Scientist: A methionine in one of the target's loops has several side chains of the starting binder gathered around it. The target is a DsrE family protein from Hahella, or possibly one domain of it, and the design is a 91-residue minibinder.

The target sequence is MDTKEIWLIYHKASLNPNTPMNMDGSTYAVGIIAAPGKDLQDALVRFHELLKSNHMELLDLWKCIKHNANDYGLANEDPNEIERAIHKAQEHGKAFYACGLSSEVLAAQGIK

The starting binder is MEETAKKIIKLAKKYGWDVLNIVAQDDDLNIHIQKIVNGVAINIRIFANVGGEPVGVIEYEDVRSGEILEVEDVYDPEELVEIAKELFERN

Folding the sequences together gives this model.
Amino acid sequence: MDTKEIWLIYHKASLNPNTPMNMDGSTYAVGIIAAPGKDLQDALVRFHELLKSNHMELLDLWKCIKHNANDYGLANEDPNEIERAIHKAQEHGKAFYACGLSSEVLAAQGIK
Amino acid sequence: MEETAKKIIKLAKKYGWDVLNIVAQDDDLNIHIQKIVNGVAINIRIFANVGGEPVGVIEYEDVRSGEILEVEDVYDPEELVEIAKELFERN
């Protein structure tokens, strides 16, 4: 079992037409990624690897917290989805999305 | 399942349903669509096609208590589209 810590990374990233997460023709998404790392700098390596492999560019990063925090900052955050992503990150040793909202969805909700 | 999810999301937007989560990465798919009708949240959840697991789940949730009143598992992507479309049109 990997003993690496899991970091929850709250961010905004661009979406390209070929980005798998771009389900609705959006230009960016806001989300939470669970990334393994011995420290935050190490976790950010895997975070950036996920973005790159999915043709996404980081636009903003405003919160990074270590596993076991109960601070769920995004609207519609589901604790089970956070735990699911942490489990996958631990199991596979790479970053996984816990949740995400596209720019089209955010606009429909009146969020800026 | 990606194309099925895109189709259902497009329909949800057309009929004014809320999209609460969009996750798609490798083999992982997790979509949550919702509309609240008379104190009941109608949840449509869409997942990757992993043998033996549902590709969609329809939940009826009491908004006040969070109690799940009814659950329907869907194993066929085309059936999920039909069910979602009927729900969108009816509500």
């Amino acid at each position: 079992m990997d003993t690496k810590e899991i970091w929850l990374i709250y961010h905004k990233a661009s979406l390209n037409p070929n980005t798998p997460m771009n389900m609705d023709g959006s230009t960016y998404a806001v989300g939470i990624i669970a990334a393994p790392g011995k420290d935050l700098q190490d976790a950010l390596v895997r975070f950036h690897e996920l973005l790159k492999s999915n043709h996404m560019e980081l636009l903003d990063l405003w919160k990074c917290i270590k596993h076991n925090a109960n601070d769920y900052g995004l609207a519609n955050e589901d604790p089970n989805e956070i735990e699911r992503a942490i489990h996958k990150a631990q199991e596979h040793g790479k970053a996984f999305y816990a949740c995400g909202l596209s720019s089209e969805v955010l606009a429909a909700q009146g969020i800026k | 399942m990606e194309e099925t999810a895109k189709k259902i999301i497009k329909l949800a937007k057309k009929y004014g349903w809320d999209v609460l989560n969009i996750v798609a990465q490798d083999d992982d798919l997790n979509i949550h669509i919702q509309k609240i009708v008379n104190g009941v949240a109608i949840n449509i959840r869409i997942f990757a096609n992993v043998g033996g697991e549902p590709v969609g789940v329809i939940e009826y949730e009491d908004v006040r208590s969070g109690e799940i009143l009814e659950v329907e598992d869907v194993y066929d992507p085309e059936e999920l589209v039909e069910i979602a479309k009927e729900l969108f049109e009816r509500n």

How do they fit together?

Colleague: Every structure and outcome here is computed, and none is measured. That methionine, target Met23, meets the binder's first helix and first two strands. The binder's first strand also runs along the target's strand from Phe96 to Ser102. Each mutant is compared with the parent, the best design so far.

Scientist: Binder Val19 rests on target Val105, and binder Val23 on target Tyr97 and Cys99. How is predicted binding affected by p.Val19Ile with p.Val23Arg?

Colleague: Negatively, so the parent stays. Ile19 keeps Val105, and its backbone hydrogen-bonds to target Gln109. Arg23 forms a salt bridge with target Glu81 and a hydrogen bond to the target's Ala98 backbone, but leaves Cys99. Binder Lys13 also loses its salt bridge with target Glu104. This mutant alone cannot show which replacement is responsible.

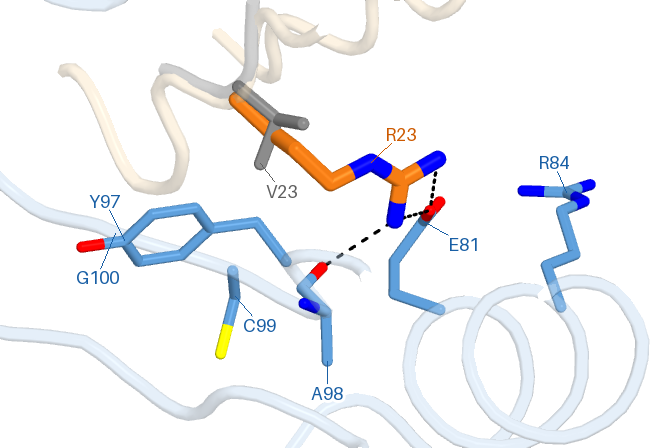
Close-up of p.Val23Arg with target Glu81, Tyr97, Ala98 and Cys99, showing the old side chain in gray, the new in orange and target residues in blue. The close-ups each come from a single predicted structure, whose polar contacts are dashed; the text follows the consensus of the predictions, so the two can differ.

Scientist: Glu2, in the binder's first helix, lies against target Met23. Could p.Glu2Arg give a tighter hold?

Colleague: Yes, a tighter hold is predicted, and this becomes the parent. Arg2 hydrogen-bonds to the backbone of target Pro20, plausibly because arginine can donate to a carbonyl oxygen where glutamate cannot. Binder Ala24 also settles against target Met23 as Ala5 eases away, and binder Asp18 meets target Gln109.

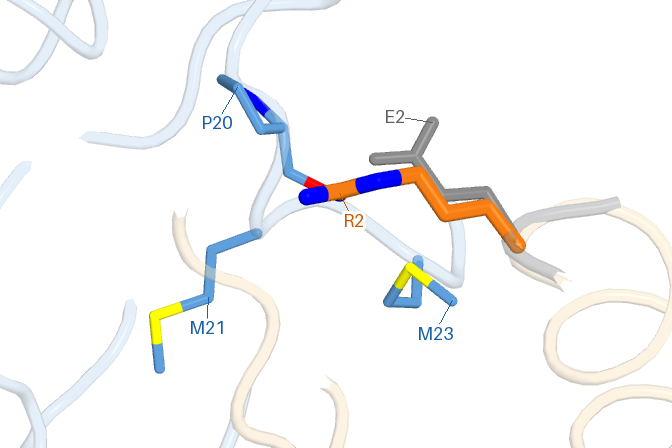
Close-up of p.Glu2Arg with target Pro20, Met21 and Met23.

Scientist: Ile9, in the same helix, also touches target Met23. True or false: p.Ile9Thr would outperform the parent.

Colleague: False, it is predicted to underperform badly and is dropped. Thr9 still touches Met23, but binder Arg2 loses its hydrogen bond and Ala24 shifts from Met23 to target Pro20. A smaller, more polar side chain probably makes a poorer wall around the greasy methionine.

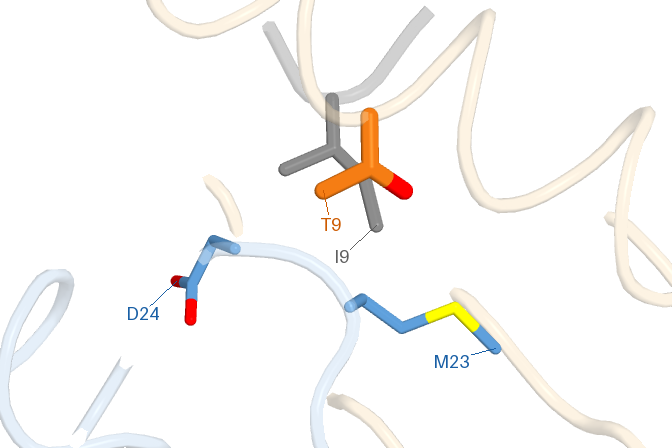
Close-up of p.Ile9Thr with target Met23 and Asp24.

Scientist: Binder Arg2 bonds to the target's Pro20 backbone, while binder Ala5 only grazes target Met23. If p.Arg2Leu and p.Ala5Phe were made, would binding suffer?

Colleague: Yes, predicted binding suffers, so neither is kept. Both new side chains merely brush Met23, and leucine cannot supply the hydrogen bond. The added hydrophobic bulk seems to find little to cover, though the two effects cannot be separated.

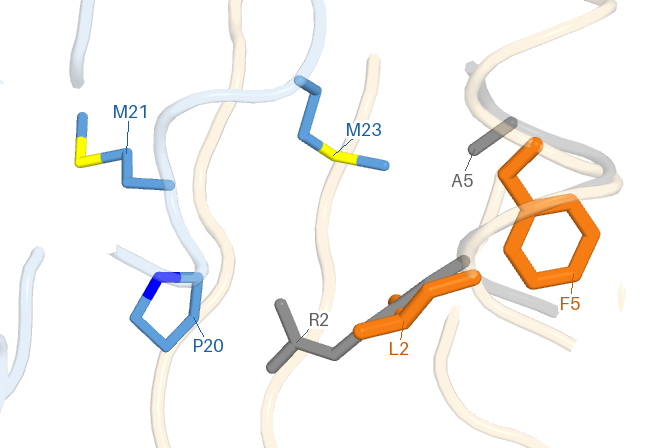
Close-up of p.Arg2Leu and p.Ala5Phe with target Pro20, Met21 and Met23.

Scientist: Asp28, in the binder's second strand, forms a salt bridge with target Lys88. Does p.Asp28Tyr favour binding or disfavour it?

Colleague: Neither, going by the prediction, and Asp28 stays. The tyrosine lies against target Arg84 and hydrogen-bonds to it and to target Glu81. Those contacts may roughly repay the lost salt bridge.

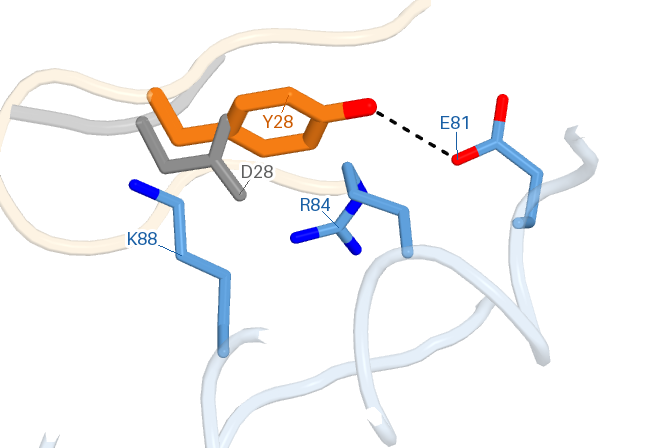
Close-up of p.Asp28Tyr with target Glu81, Arg84 and Lys88.

Scientist: Binder Ala5 skims target Met23, and Asp18, in the binder's first strand, touches target Gln109. Rate p.Ala5Tyr with p.Asp18Ile: helps, hurts or neutral?

Colleague: It hurts in the model, and the parent stands. Tyr5 hardly reaches Met23, and Ile18 simply keeps Gln109. Binder Arg2 gains hydrogen bonds to the target's backbone, while binder Ala24 moves from Met23 to target Pro20. The contacts offer no clear explanation.

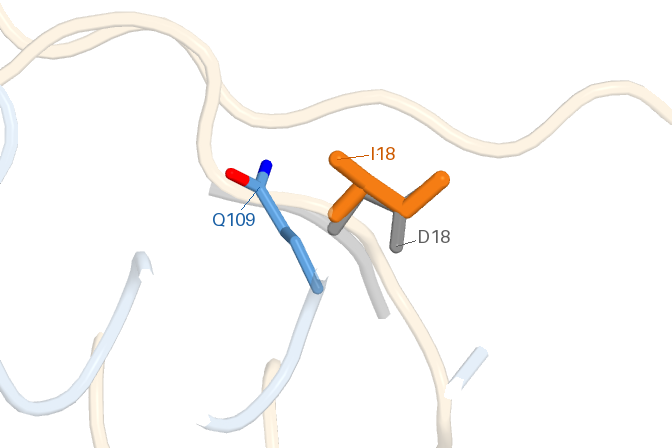
Close-up of p.Asp18Ile with target Gln109.

Scientist: Binder Val19 contacts target Val105 and Gln109. Binder Ile22 touches target Met23 and pairs backbone to backbone with target Gly100. How is binding affected by p.Val19Ile with p.Ile22Met?

Colleague: Positively, the prediction says, and both pass into the new parent. Ile19 makes the same contacts as valine. Met22 keeps those of isoleucine and extends to target Asp24 and Ser102. Binder Leu29 and Ile31 now meet target Met23, and binder Asn21 hydrogen-bonds to the target's Ala98 backbone. Methionine's reach is a plausible cause, but this pair does not isolate it.

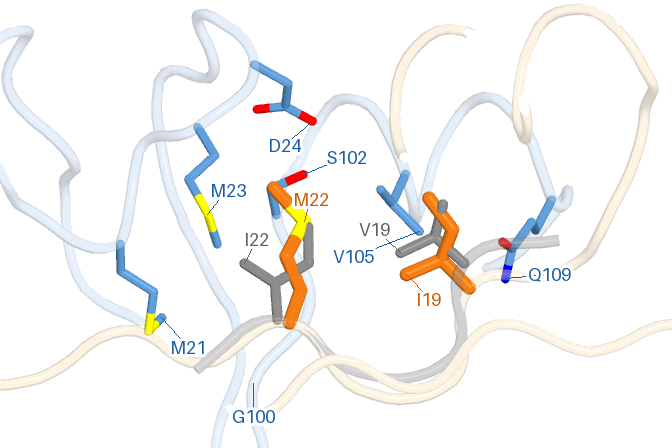
Close-up of p.Ile22Met and p.Val19Ile with target Met23, Asp24, Gly100, Ser102, Val105 and Gln109.

Scientist: Binder Val23 still rests on target Tyr97 and Cys99. Could p.Val23Arg by itself tighten the hold?

Colleague: No, the modelled hold is looser, so valine stays. Arg23 again pairs with target Glu81 and leaves Cys99, and here it comes close to the positive charge of target Arg84. Binder Asn21 loses its bond to target Ala98, and binder Asp28 its bridge to target Lys88. One new salt bridge apparently cannot pay for repulsion and disturbed neighbours.

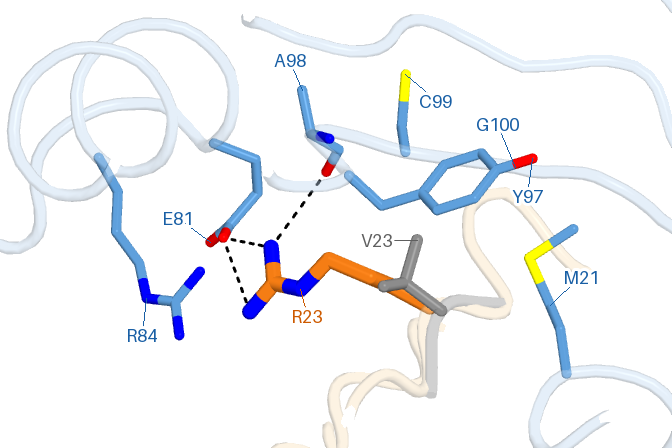
Close-up of p.Val23Arg with target Glu81, Arg84, Tyr97, Ala98 and Cys99.

Scientist: Arg64, in a binder loop, has no lasting contact with the target. True or false: p.Arg64Glu would beat the parent.

Colleague: False, the two are predicted to be about level, and Arg64 remains. Glu64 makes no lasting contact either, so the charge reversal is probably too remote to matter.

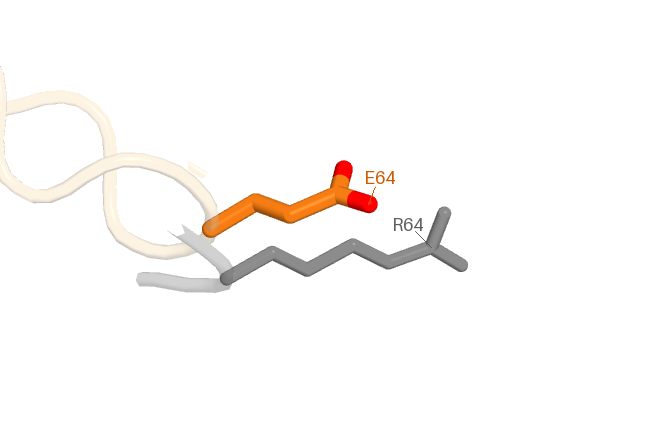
Close-up of p.Arg64Glu, with no target residue near enough to be drawn.

Scientist: Binder Asp18 now only brushes target Gln109. If p.Asp18Tyr were made, would binding suffer?

Colleague: No, it is expected to hold steady, and the parent is unchanged. The ring does lie against Gln109, and binder Asp26 gains a backbone hydrogen bond to target Asn54. Covering a polar side chain at the rim may simply be worth little.

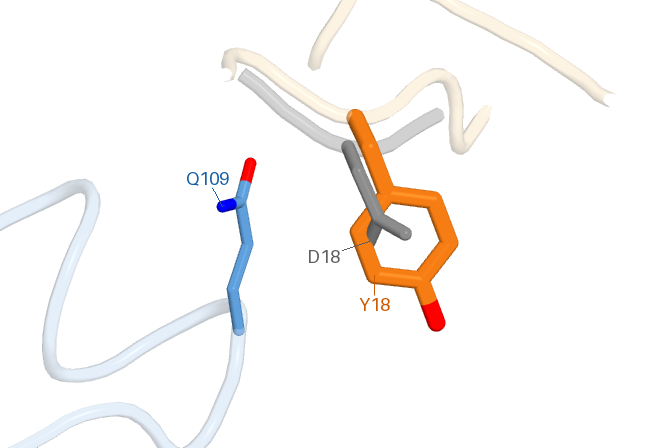
Close-up of p.Asp18Tyr with target Gln109.

Scientist: Binder Met22 touches target Met23, Asp24 and Ser102, and pairs with target Gly100. Does p.Met22Val favour binding or disfavour it?

Colleague: It strongly disfavours predicted binding, and Met22 stays. Valine retains Met23 and the backbone pairing but falls short of Asp24 and Ser102. Binder Leu29 and Ile31 lose target Met23 too. The long side chain seems both to fill space and to support the packing nearby.

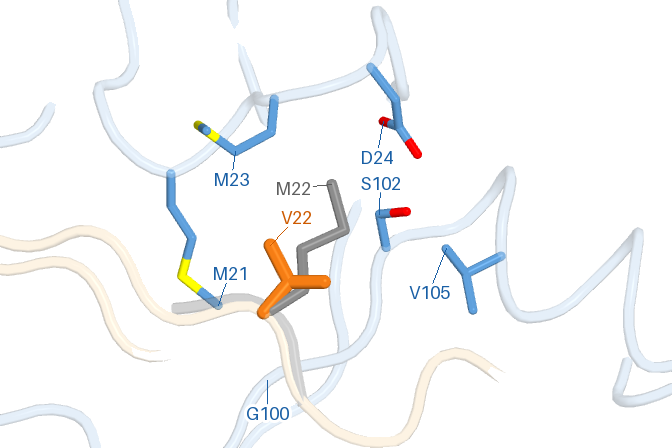
Close-up of p.Met22Val with target Met23, Asp24, Gly100 and Ser102.

Scientist: Lys13, in the binder's first helix, currently forms a salt bridge with target Asp24. How would you rate p.Lys13Arg?

Colleague: Neutral in the model, so lysine remains. Arg13 bridges to target Glu104 instead. With two acidic partners available, swapping one for the other is probably an even trade.

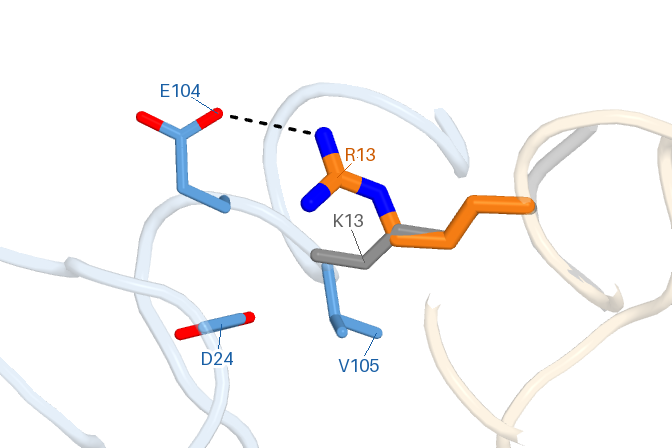
Close-up of p.Lys13Arg with target Asp24, Glu104 and Val105.

Scientist: Ile31, in the binder's second strand, leans on target Met23. How is binding affected by p.Ile31Val?

Colleague: The predicted effect is positive, making this the parent. Val31 still touches Met23. Binder Met22 now also reaches target Leu101 and Val105, and binder Val23 meets target Met21, although binder Asp26 loses its salt bridge with target Lys94. Removing one carbon may let the binder's first strand seat more closely.

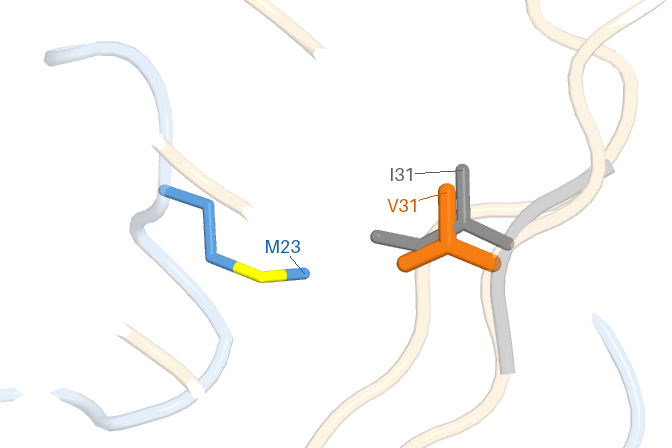
Close-up of p.Ile31Val with target Met23.

Scientist: So binder Met22 spans target Met23, Asp24, Leu101, Ser102 and Val105. Could p.Met22Ile, restoring the starting residue, give a tighter hold?

Colleague: No, a far looser one is predicted, and the parent stands. Ile22 keeps only Met23 and the backbone pairing with target Gly100, while binder Asn21 and Val23 lose contacts as well. Isoleucine is about as large as methionine, so shape is the likely issue. Like valine, it branches next to the backbone and reaches less far.

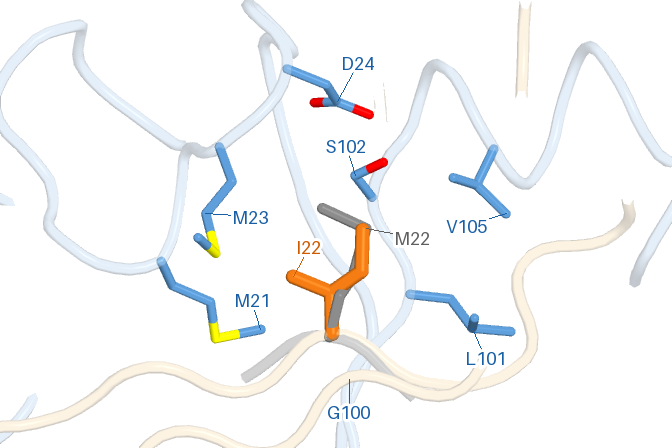
Close-up of p.Met22Ile with target Met23, Asp24, Leu101, Ser102 and Val105.

Scientist: Binder Asp18 grazes target Gln109, and Leu29, in the binder's second strand, presses on target Met23. True or false: p.Asp18Tyr with p.Leu29Met would outperform the parent.

Colleague: False, they roughly tie in the prediction, so neither is adopted. Tyr18 lies on Gln109 again, and Met29 lightly touches target Met23 and Arg84. Since the tyrosine alone made little difference earlier, methionine looks like a tolerable substitute for leucine.

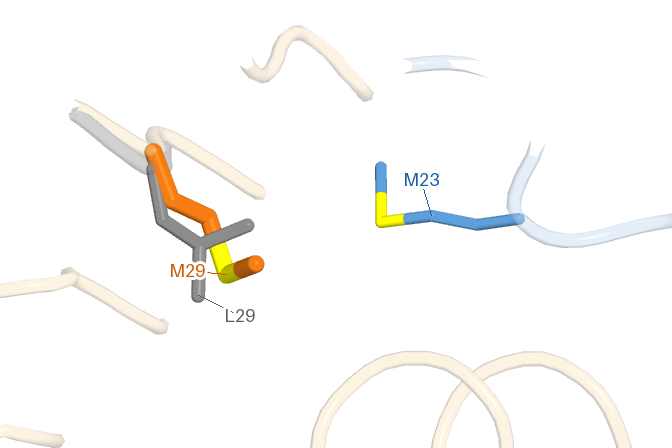
Close-up of p.Leu29Met with target Met23.

Scientist: With binder Leu29 still against target Met23, would binding suffer from p.Leu29Val?

Colleague: Yes, it is expected to suffer, and leucine is kept. Val29 has no consistent target contact. In the adjoining binder loop, Asp26 loses its bond to target Asn54 and takes over the bridge to target Lys94 from Asp27. Valine is probably too short for a gap that leucine and methionine can cross.

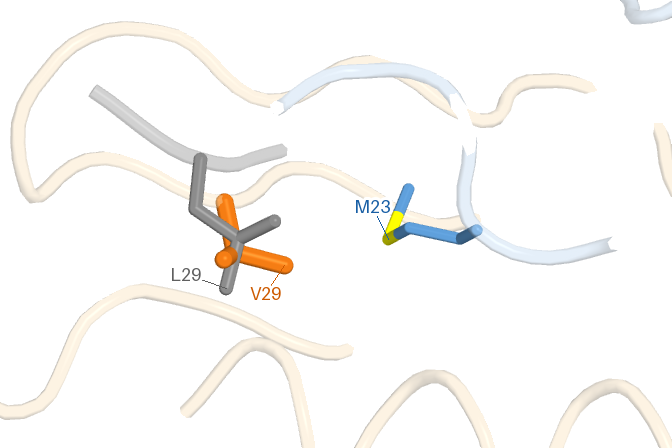
Close-up of p.Leu29Val with target Met23.

Scientist: Asn21, in the binder's first strand, touches target Cys99 and hydrogen-bonds to the backbone of target Ala98 and Gly100. Does p.Asn21Glu favour binding or disfavour it?

Colleague: It heavily disfavours binding in the model and is dropped. Glu21 keeps Cys99 and Gly100 but loses Ala98, and binder Met22 withdraws from target Leu101 and Val105. An amide can both donate and accept hydrogen bonds, whereas a carboxylate only accepts. Its charge is probably also costly to bury between strands.

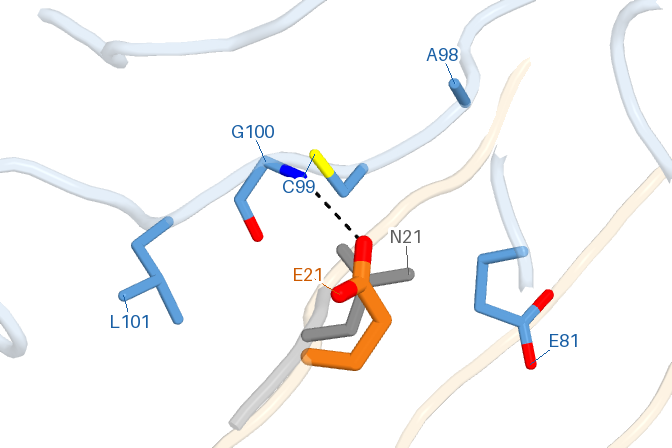
Close-up of p.Asn21Glu with target Ala98, Cys99, Gly100 and Leu101.

Scientist: Which design comes out best overall?

Colleague: The one carrying p.Glu2Arg, p.Val19Ile, p.Ile22Met and p.Ile31Val. It is predicted to bind far better than the starting design, with a confidently modelled interface.

Its sequence is MRETAKKIIKLAKKYGWDILNMVAQDDDLNVHIQKIVNGVAINIRIFANVGGEPVGVIEYEDVRSGEILEVEDVYDPEELVEIAKELFERN

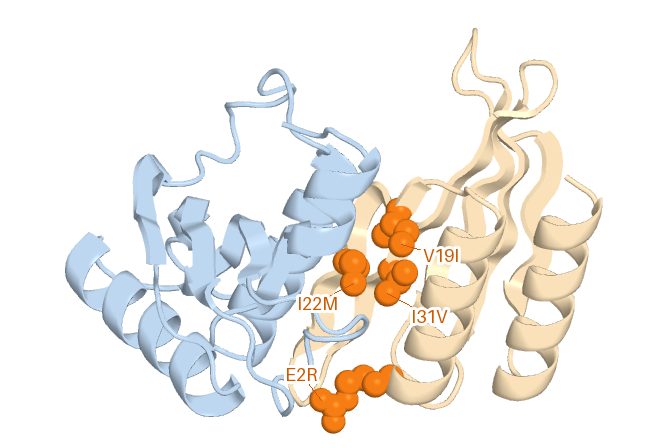
The whole final complex, with the target in pale blue, the binder in pale orange and the side chains that differ from the start as orange spheres.

Scientist: What does this target want from a binder?

Colleague: The predictions favour a fitted hydrophobic wall around target Met23, including binder Ile9, a side chain with leucine's reach at 29 and the smaller valine at 31. Along the target's strand, they favour a neutral amide at binder position 21, long, flexible methionine at 22 and compact valine at 23. Arginine suits position 2, near target Pro20, although the final model shows packing there in place of the hydrogen bond.

Binder Gln25 also bonds to the target's backbone, and Arg45 pairs with target Glu81, but neither is varied here. The rim is more forgiving, with lysine or arginine at binder position 13 and aspartate or tyrosine at 18 and 28 faring alike.

The predictions argue against threonine at 9, glutamate at 21, valine or isoleucine at 22, arginine at 23 and valine at 29. Aromatic rings at 5 also look unpromising, though they appear only alongside other replacements.